User: The target is acyl carrier protein from Ignavibacteriota: MSEQKYSDLIRNFIVDNFLFGDDSQLKNDTPLFEKGIIDSTGVLELVSFIEENYKITILDDELVQDNFSSISSIEKFLQNKLNNKNS

The starting antibody Fv, numbered sequentially along each chain, is: VH: EVQLVQSGAEVKKPGSSVKVSCKASGGIFSNYAISWVRQAPGQGLEWMGGIDLFIGKINYAQKFQGRVTITADESTSTAYMELSSLRSEDTAVYYCARYPIFERRPPDGSASWGQGTLVTVSS VL: NFMLTQPHSVSESPGKTVTISCTRSSGSFKNKLVYWYQQRPGSAPTTVIYRNDKRSSGVPDRFSGSIDSSSNSASLTISGLKTEDEADYYCQSLDRSIFYVVFGGGTKLTVL

In silico complex, binder last:
């Protein structure tokens, strides 16, 4: 699965659920927490979306800001998680 | 399990400041929010402000805006509340309370309260 | 910018049921979390109900919490009252999205 495909799914979820369809200011490195795009409730929703769509379990100790601070961080975390699952 | 231990009682002069600490044990510190709540003698609980440690969001009750500062030090698992320009009506017991941010496994722990810190403001 | 209103006091006999109300002055409890705290004289508060209707560990099942959207209120219900239930009870609203908290004024429960 390409890195672009993960980016599209995560980006679309963020745009649809937290930006009301307005993606004009959202880049892959946009700091989601500092910009107020996602709060703690939004992280829980994003985690549920990821677990459901990729059939993985995100551990409590993986719920750290660095894993969810941007689309790029989320993609990196997800890629590592999926590689370990399949290995 | 979860334990919040606050700094000891303080006696302060009007016009000075007080800084109360709240050391948390158990759990991953950044997966919690911490509230600061005070209770004047014979009165109810009054929220002063709090910090969401995961996203770093701090909010203050309007009454205390400009006088209260909330900070946290993850390396020591300690939150702080500083109240400046003290007056006699600031005499109260000051509590910290800790709330889980993520509730992924029932039963998740409820909010935990510190033991309270008496601050007396007198001449 | 809202208040939570509780009765100042309630009383009831041992074995009976009491309900303590917590009414929101504006807005709704939708997407808000309600907590209930018990405080005995000289002690720190303890949490009896968290997230609307969940009991804290060690809290008897005769304690229950609920939300009534039609009256824009939360309720703490204590059945089978015991003298040890005599305490002050506070409701609290939590807005998780901005981490903002409002307390009710508290209710003194007397068990006669």

Model: All structures and binding effects here are computed rather than measured, and may be mistaken.

User: The first trial changes VH asparagine 31 to histidine. Asn31 only grazes the target's Asp60 and Leu63. Does the variant bind more tightly than the starting design?

Model: Yes, it is predicted to, and it becomes the incumbent. His31 rests against both residues and hydrogen-bonds to their backbones, while VH Ile28 gains contact with Asp60. The larger polar ring probably bridges a gap that asparagine leaves.

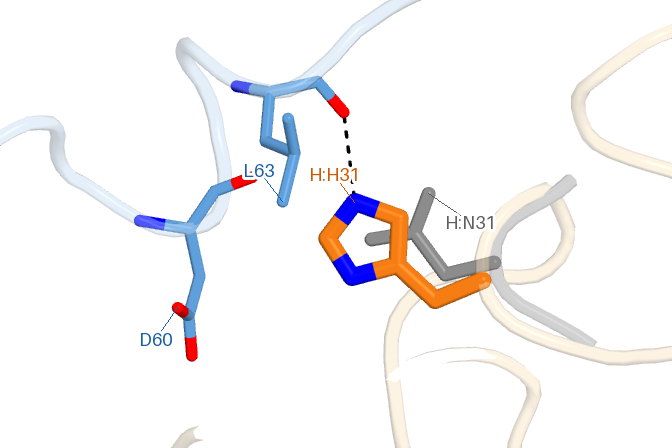
VH asparagine 31 to histidine beside target Asp60 and Leu63, with the old side chain gray, the new orange and target residues blue. Throughout, dashed lines are the polar contacts of just the one model drawn; the text counts only contacts that most of the models share.

User: How does binding change with VH phenylalanine 54 to histidine, isoleucine 101 to valine and arginine 105 to lysine? On the target, Phe54 covers Phe33, Val43, Leu63, Val64 and Gln65, Ile101 meets Ser40, and Arg105 brushes Thr57, Ile58 and Asp60.

Model: Predicted binding erodes, so the incumbent stays. The antibody docks differently: His54 keeps only Phe33, Val101 still meets Ser40, and Lys105 has no lasting contact. A polar ring may suit the largely hydrophobic patch poorly, though the replacements cannot be judged separately.

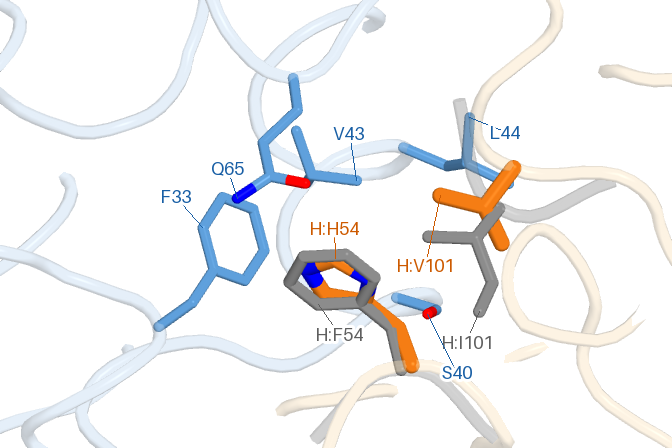
VH phenylalanine 54 to histidine and isoleucine 101 to valine near target Phe33, Ser40 and Val43, with the old binder overlaid on the new pose.

User: Does VH isoleucine 55 to threonine, with VL lysine 32 to tyrosine and serine 97 to threonine, strengthen binding? Ile55 touches target Phe33 and Asp39, and its backbone bonds to Gln65. Ser97 grazes Asp39, and Lys32 has no steady partner.

Model: No, modelled binding stays about the same, and none is kept. Thr55 retains the packing without the Gln65 bond, the VL replacements add no contacts, and the backbone of VL Arg96 bonds to target Thr41. Threonine's similar branched shape may be enough at 55.

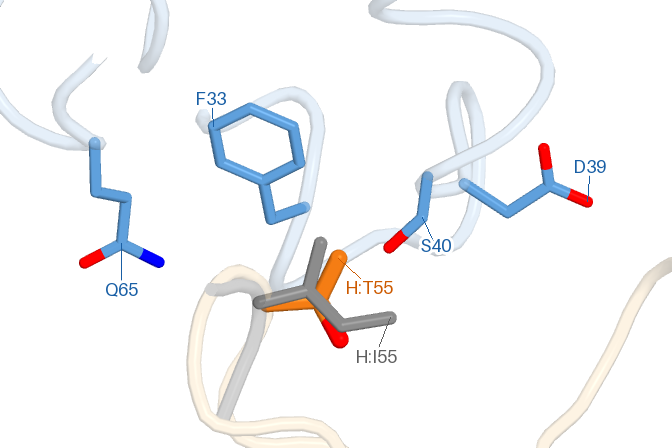
VH isoleucine 55 to threonine with target Phe33, Asp39, Ser40 and Gln65.

User: VH Asp108 makes no stable target contact. Does changing VH aspartate 108 to tyrosine give tighter binding?

Model: No, the variant is expected to bind about as tightly, and the incumbent stands. Tyr108 also seems too distant to contribute.

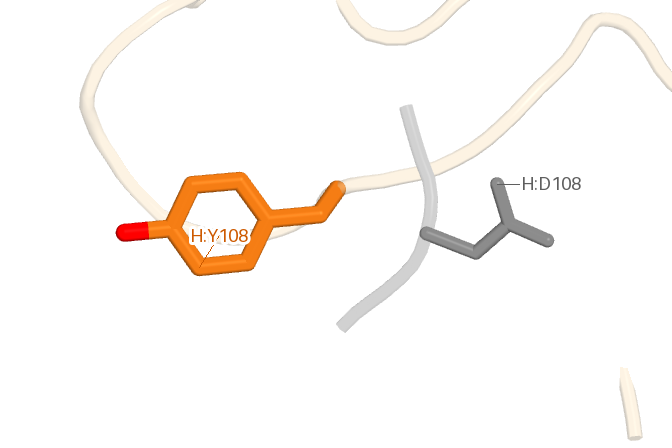
VH aspartate 108 to tyrosine, with no target residue near enough to draw.

User: Explain the effect of VH phenylalanine 54 to leucine and arginine 104 to valine, plus VL serine 97 to lysine. Phe54 covers the hydrophobic patch, and Ser97 grazes target Asp39. Arg104 lies against target Leu44 and Val47, salt-bridges Glu51 and Asp60, and bonds to Ile58's backbone.

Model: They erode computed binding and are dropped. In a different pose, Leu54 meets target Phe33 and Ser40, Val104 meets Asp60 and Leu63, and Lys97 reaches Phe20. Lost salt bridges and reduced hydrophobic coverage could both contribute.

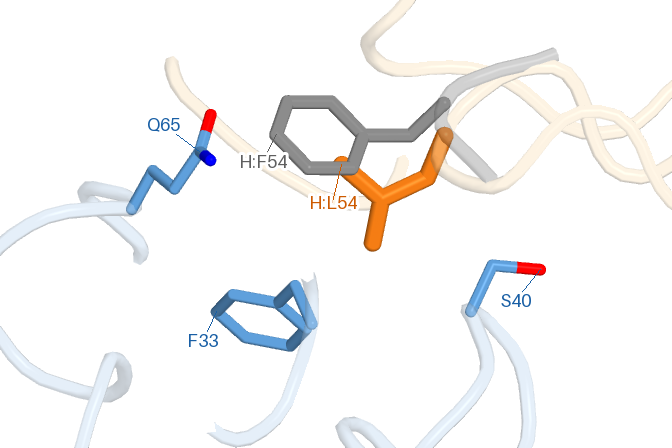
VH phenylalanine 54 to leucine with target Phe33, Ser40 and Gln65, the old binder overlaid on the new pose.

User: VH Asp52 hydrogen-bonds to target Ser40. Does aspartate 52 to arginine strengthen binding?

Model: No, predicted binding gets far weaker, so Asp52 stays. No reliable bound arrangement emerges. A long cation probably cannot substitute for a short hydrogen-bond acceptor here.

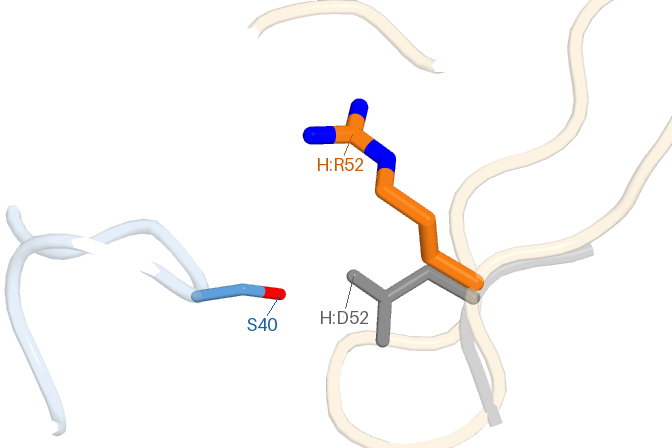
VH aspartate 52 to arginine beside target Ser40.

User: VH Ile101 rests on target Ser40. Does the isoleucine 101 to leucine variant bind more tightly than the incumbent?

Model: Yes, more tightly in the prediction, and Leu101 is carried forward with His31. It still rests on Ser40, so the contacts do not explain the gain. Its different branching may fit better.

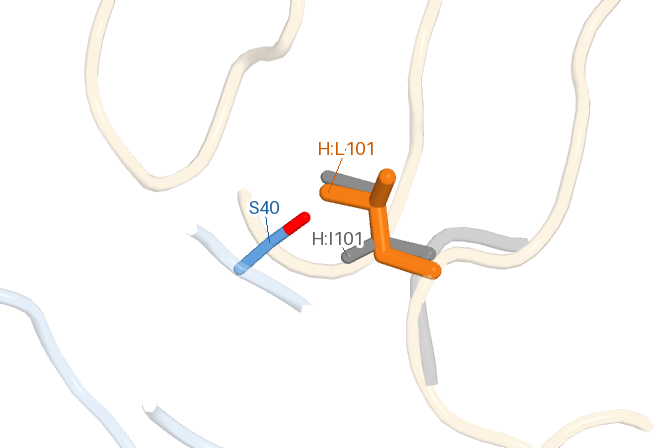
VH isoleucine 101 to leucine beside target Ser40.

User: VH Ile28 lies against target Asp60. How does isoleucine 28 to tyrosine change binding?

Model: It leaves modelled binding roughly as is and is not adopted. Tyr28 reaches target Asp61 as well as Asp60, but extra packing against these acidic residues apparently adds little.

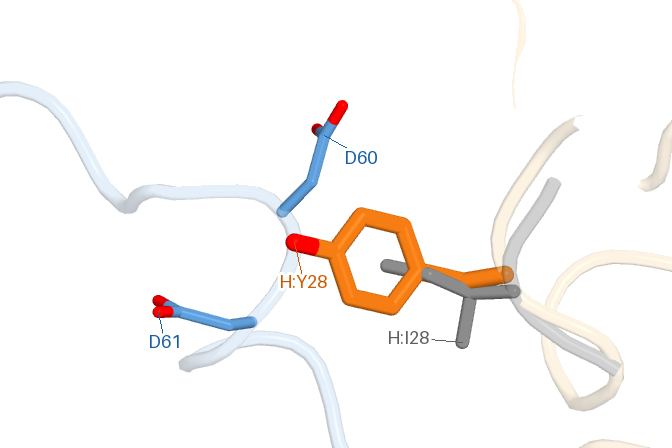
VH isoleucine 28 to tyrosine with target Asp60 and Asp61.

User: Does VH leucine 101 to valine, with VL valine 34 to alanine and aspartate 95 to glutamate, strengthen binding? Only Leu101 steadily touches the target, at Ser40.

Model: No, computed binding gets weaker, and the incumbent holds. Val101 keeps Ser40, and neither VL residue gains a partner, leaving the loss unexplained by contacts. Shorter valine may fit less snugly, or the VL replacements may disturb their loops.

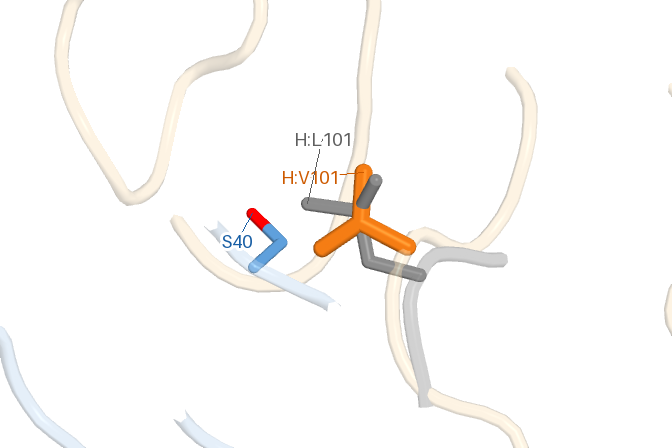
VH leucine 101 to valine beside target Ser40.

User: Take VH aspartate 52 to isoleucine, at the residue that hydrogen-bonds to target Ser40. Does this variant bind more tightly?

Model: No, it is predicted to bind far less tightly and is discarded. Ile52 touches Ser40 without that bond. VH Phe54 loses its backbone bond to target Gln65, although VL Arg96 gains one to Ser40. Together with the arginine result, this suggests a need for a short acceptor.

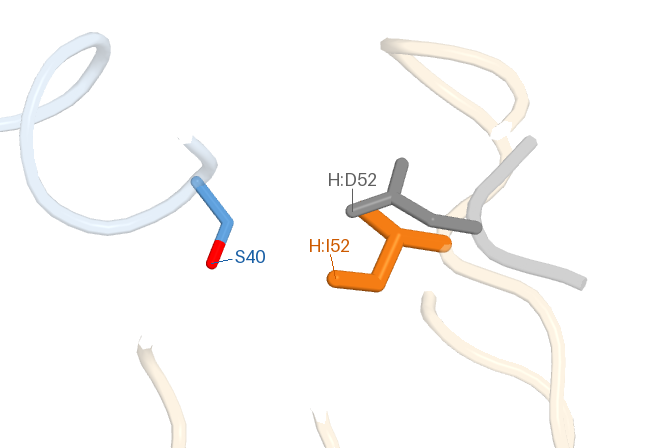
VH aspartate 52 to isoleucine beside target Ser40.

User: What follows from VH isoleucine 28 to valine, isoleucine 55 to methionine and arginine 104 to leucine? On the target, Ile28 touches Asp60, Ile55 touches Phe33 and Asp39, and Arg104 engages Leu44, Glu51, Ile58 and Asp60.

Model: Expected binding erodes sharply, and the incumbent remains. The variant cannot be placed with confidence. Leucine's inability to form salt bridges is a plausible cause, but this trial does not isolate it.

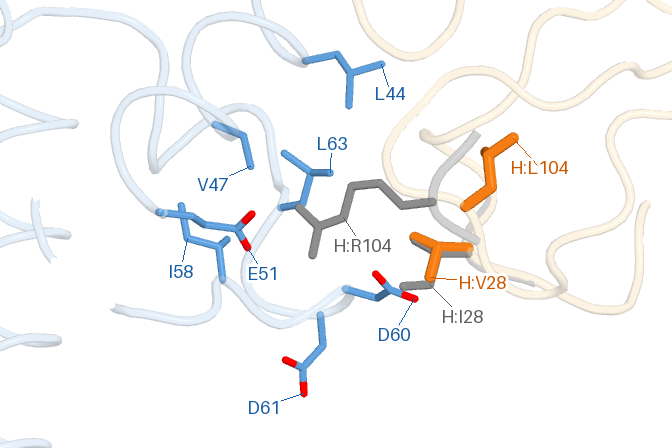
VH arginine 104 to leucine and isoleucine 28 to valine, overlaid on the earlier pose near target Glu51, Asp60 and Asp61.

User: Does VH leucine 101 to histidine, at the contact with target Ser40, strengthen binding?

Model: No, modelled binding gets far weaker, so Leu101 stays. His101 still meets Ser40, but VH Arg105 loses its packing and salt bridge with target Asp60. The polar ring may unsettle the loop they share.

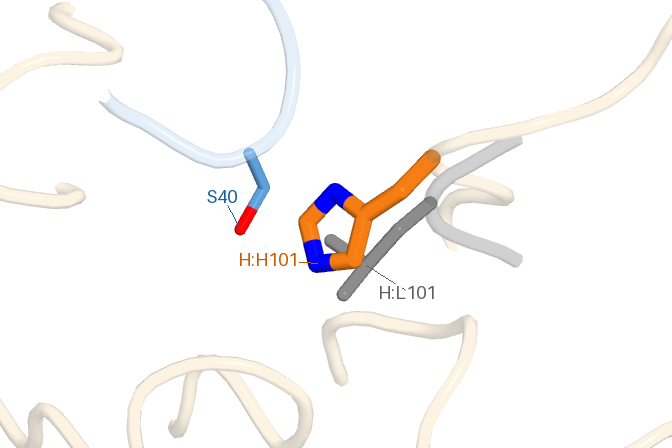
VH leucine 101 to histidine beside target Ser40.

User: VH Glu103 just brushes target Leu44. Does the glutamate 103 to valine variant bind more tightly?

Model: No, about as tightly by prediction, and it is not kept. Val103 also only brushes Leu44, suggesting a minor role. Elsewhere, VH Ile28 reaches target Asp61, VL Arg96 bonds to Thr41, and VH Arg105 loses its packing against Asp60.

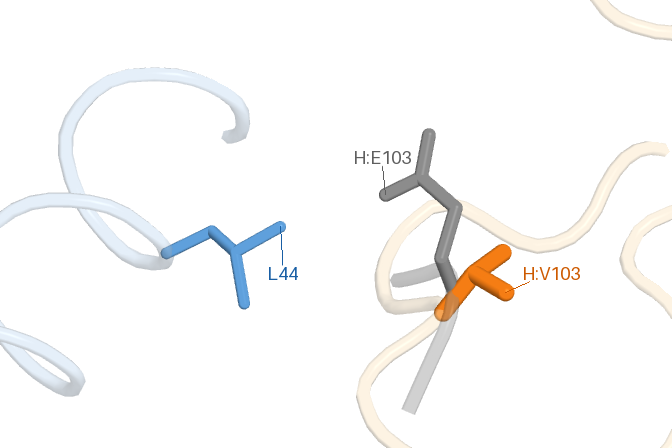
VH glutamate 103 to valine beside target Leu44.

User: How do VH phenylalanine 54 to tyrosine, arginine 104 to lysine and arginine 105 to asparagine affect binding? Phe54 covers the hydrophobic patch, both arginines salt-bridge target Asp60, and Arg104 also pairs with Glu51.

Model: They greatly erode predicted binding and are set aside. The pose shifts, Tyr54 touches only target Gln65, and Asn105 disengages. Lys104 keeps the Glu51 bridge and the Ile58 bond, but both Asp60 bridges vanish, as does VH His31's bond to Leu63. Even similar side chains may miss the required geometry, though no single replacement can be blamed.

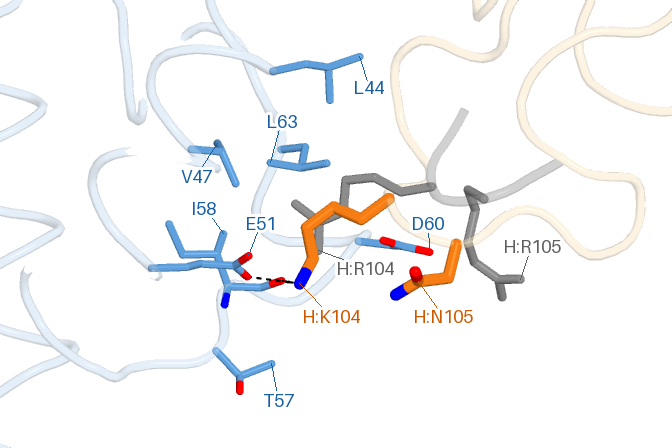
VH arginine 104 to lysine and arginine 105 to asparagine near target Glu51, Ile58 and Asp60.

User: Do VH histidine 31 to threonine, isoleucine 55 to phenylalanine and arginine 104 to tyrosine strengthen binding? On the target, His31 bonds to the Asp60 and Leu63 backbones, Ile55 touches Phe33 and Asp39, and Arg104 bridges Glu51 and Asp60.

Model: No, computed binding gets far weaker, leaving the incumbent in place. With no trustworthy pose, lost polar bonds and crowding by the new rings are only possible explanations.

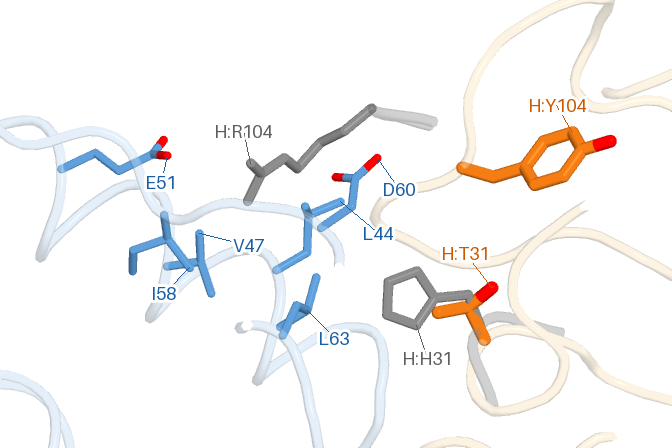
VH arginine 104 to tyrosine and histidine 31 to threonine, overlaid on the earlier pose near target Glu51, Asp60 and Leu63.

User: Consider VH glycine 56 to aspartate, with VL lysine 32 to leucine and arginine 96 to leucine. Arg96 skims target Ser40 and Thr41, and the others have no steady contact. Does this variant bind more tightly?

Model: Yes, it is predicted to, and all three enter the incumbent. Asp56 grazes target Gln65, Leu96 grazes Asp39 and Thr41, and Leu32 has no partner. VH Phe102 and Arg105 lose packing against target Leu44 and Asp60, respectively. These contacts do not explain the gain or show which replacement provides it.

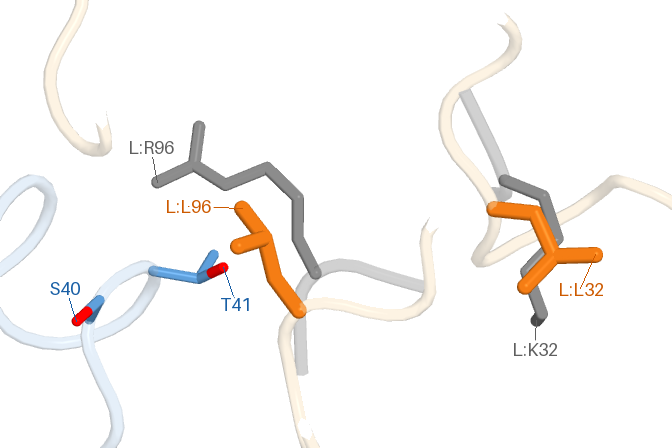
VL arginine 96 to leucine and lysine 32 to leucine, with target Ser40 and Thr41.

User: Which design is best overall?

Model: The incumbent, carrying VH His31, Asp56 and Leu101 with VL Leu32 and Leu96, is predicted to bind far better than the start, with moderate confidence in its interface. Its sequence is: VH: EVQLVQSGAEVKKPGSSVKVSCKASGGIFSHYAISWVRQAPGQGLEWMGGIDLFIDKINYAQKFQGRVTITADESTSTAYMELSSLRSEDTAVYYCARYPLFERRPPDGSASWGQGTLVTVSS VL: NFMLTQPHSVSESPGKTVTISCTRSSGSFKNLLVYWYQQRPGSAPTTVIYRNDKRSSGVPDRFSGSIDSSSNSASLTISGLKTEDEADYYCQSLDLSIFYVVFGGGTKLTVL

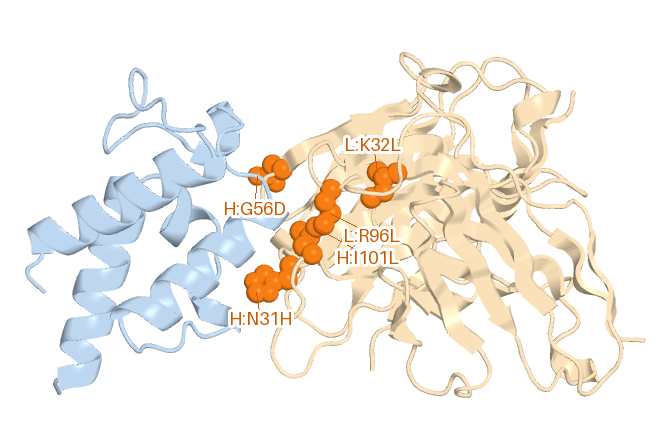
The final complex, with the target pale blue, the binder pale orange and side chains that differ from the start as orange spheres.

User: What does this target want from a binder?

Model: The predictions favor an interface carried by VH. Single replacements support histidine at 31 to reach the target's Asp60 and Leu63 backbones, aspartate at 52 to hydrogen-bond with Ser40, and leucine at 101 against that same serine.

Contacts and combined trials suggest keeping hydrophobic Phe54, Ile55 and Phe102 over the target's Phe33, Val43 and Leu63 patch, and Arg104 and Arg105 opposite its acidic Glu51 and Asp60. The replacements tried at VH 28, 103 and 108 make little predicted difference.

The predictions disfavor arginine or isoleucine at VH 52, histidine at VH 101, and every tested combination that replaces VH Phe54 or Arg104.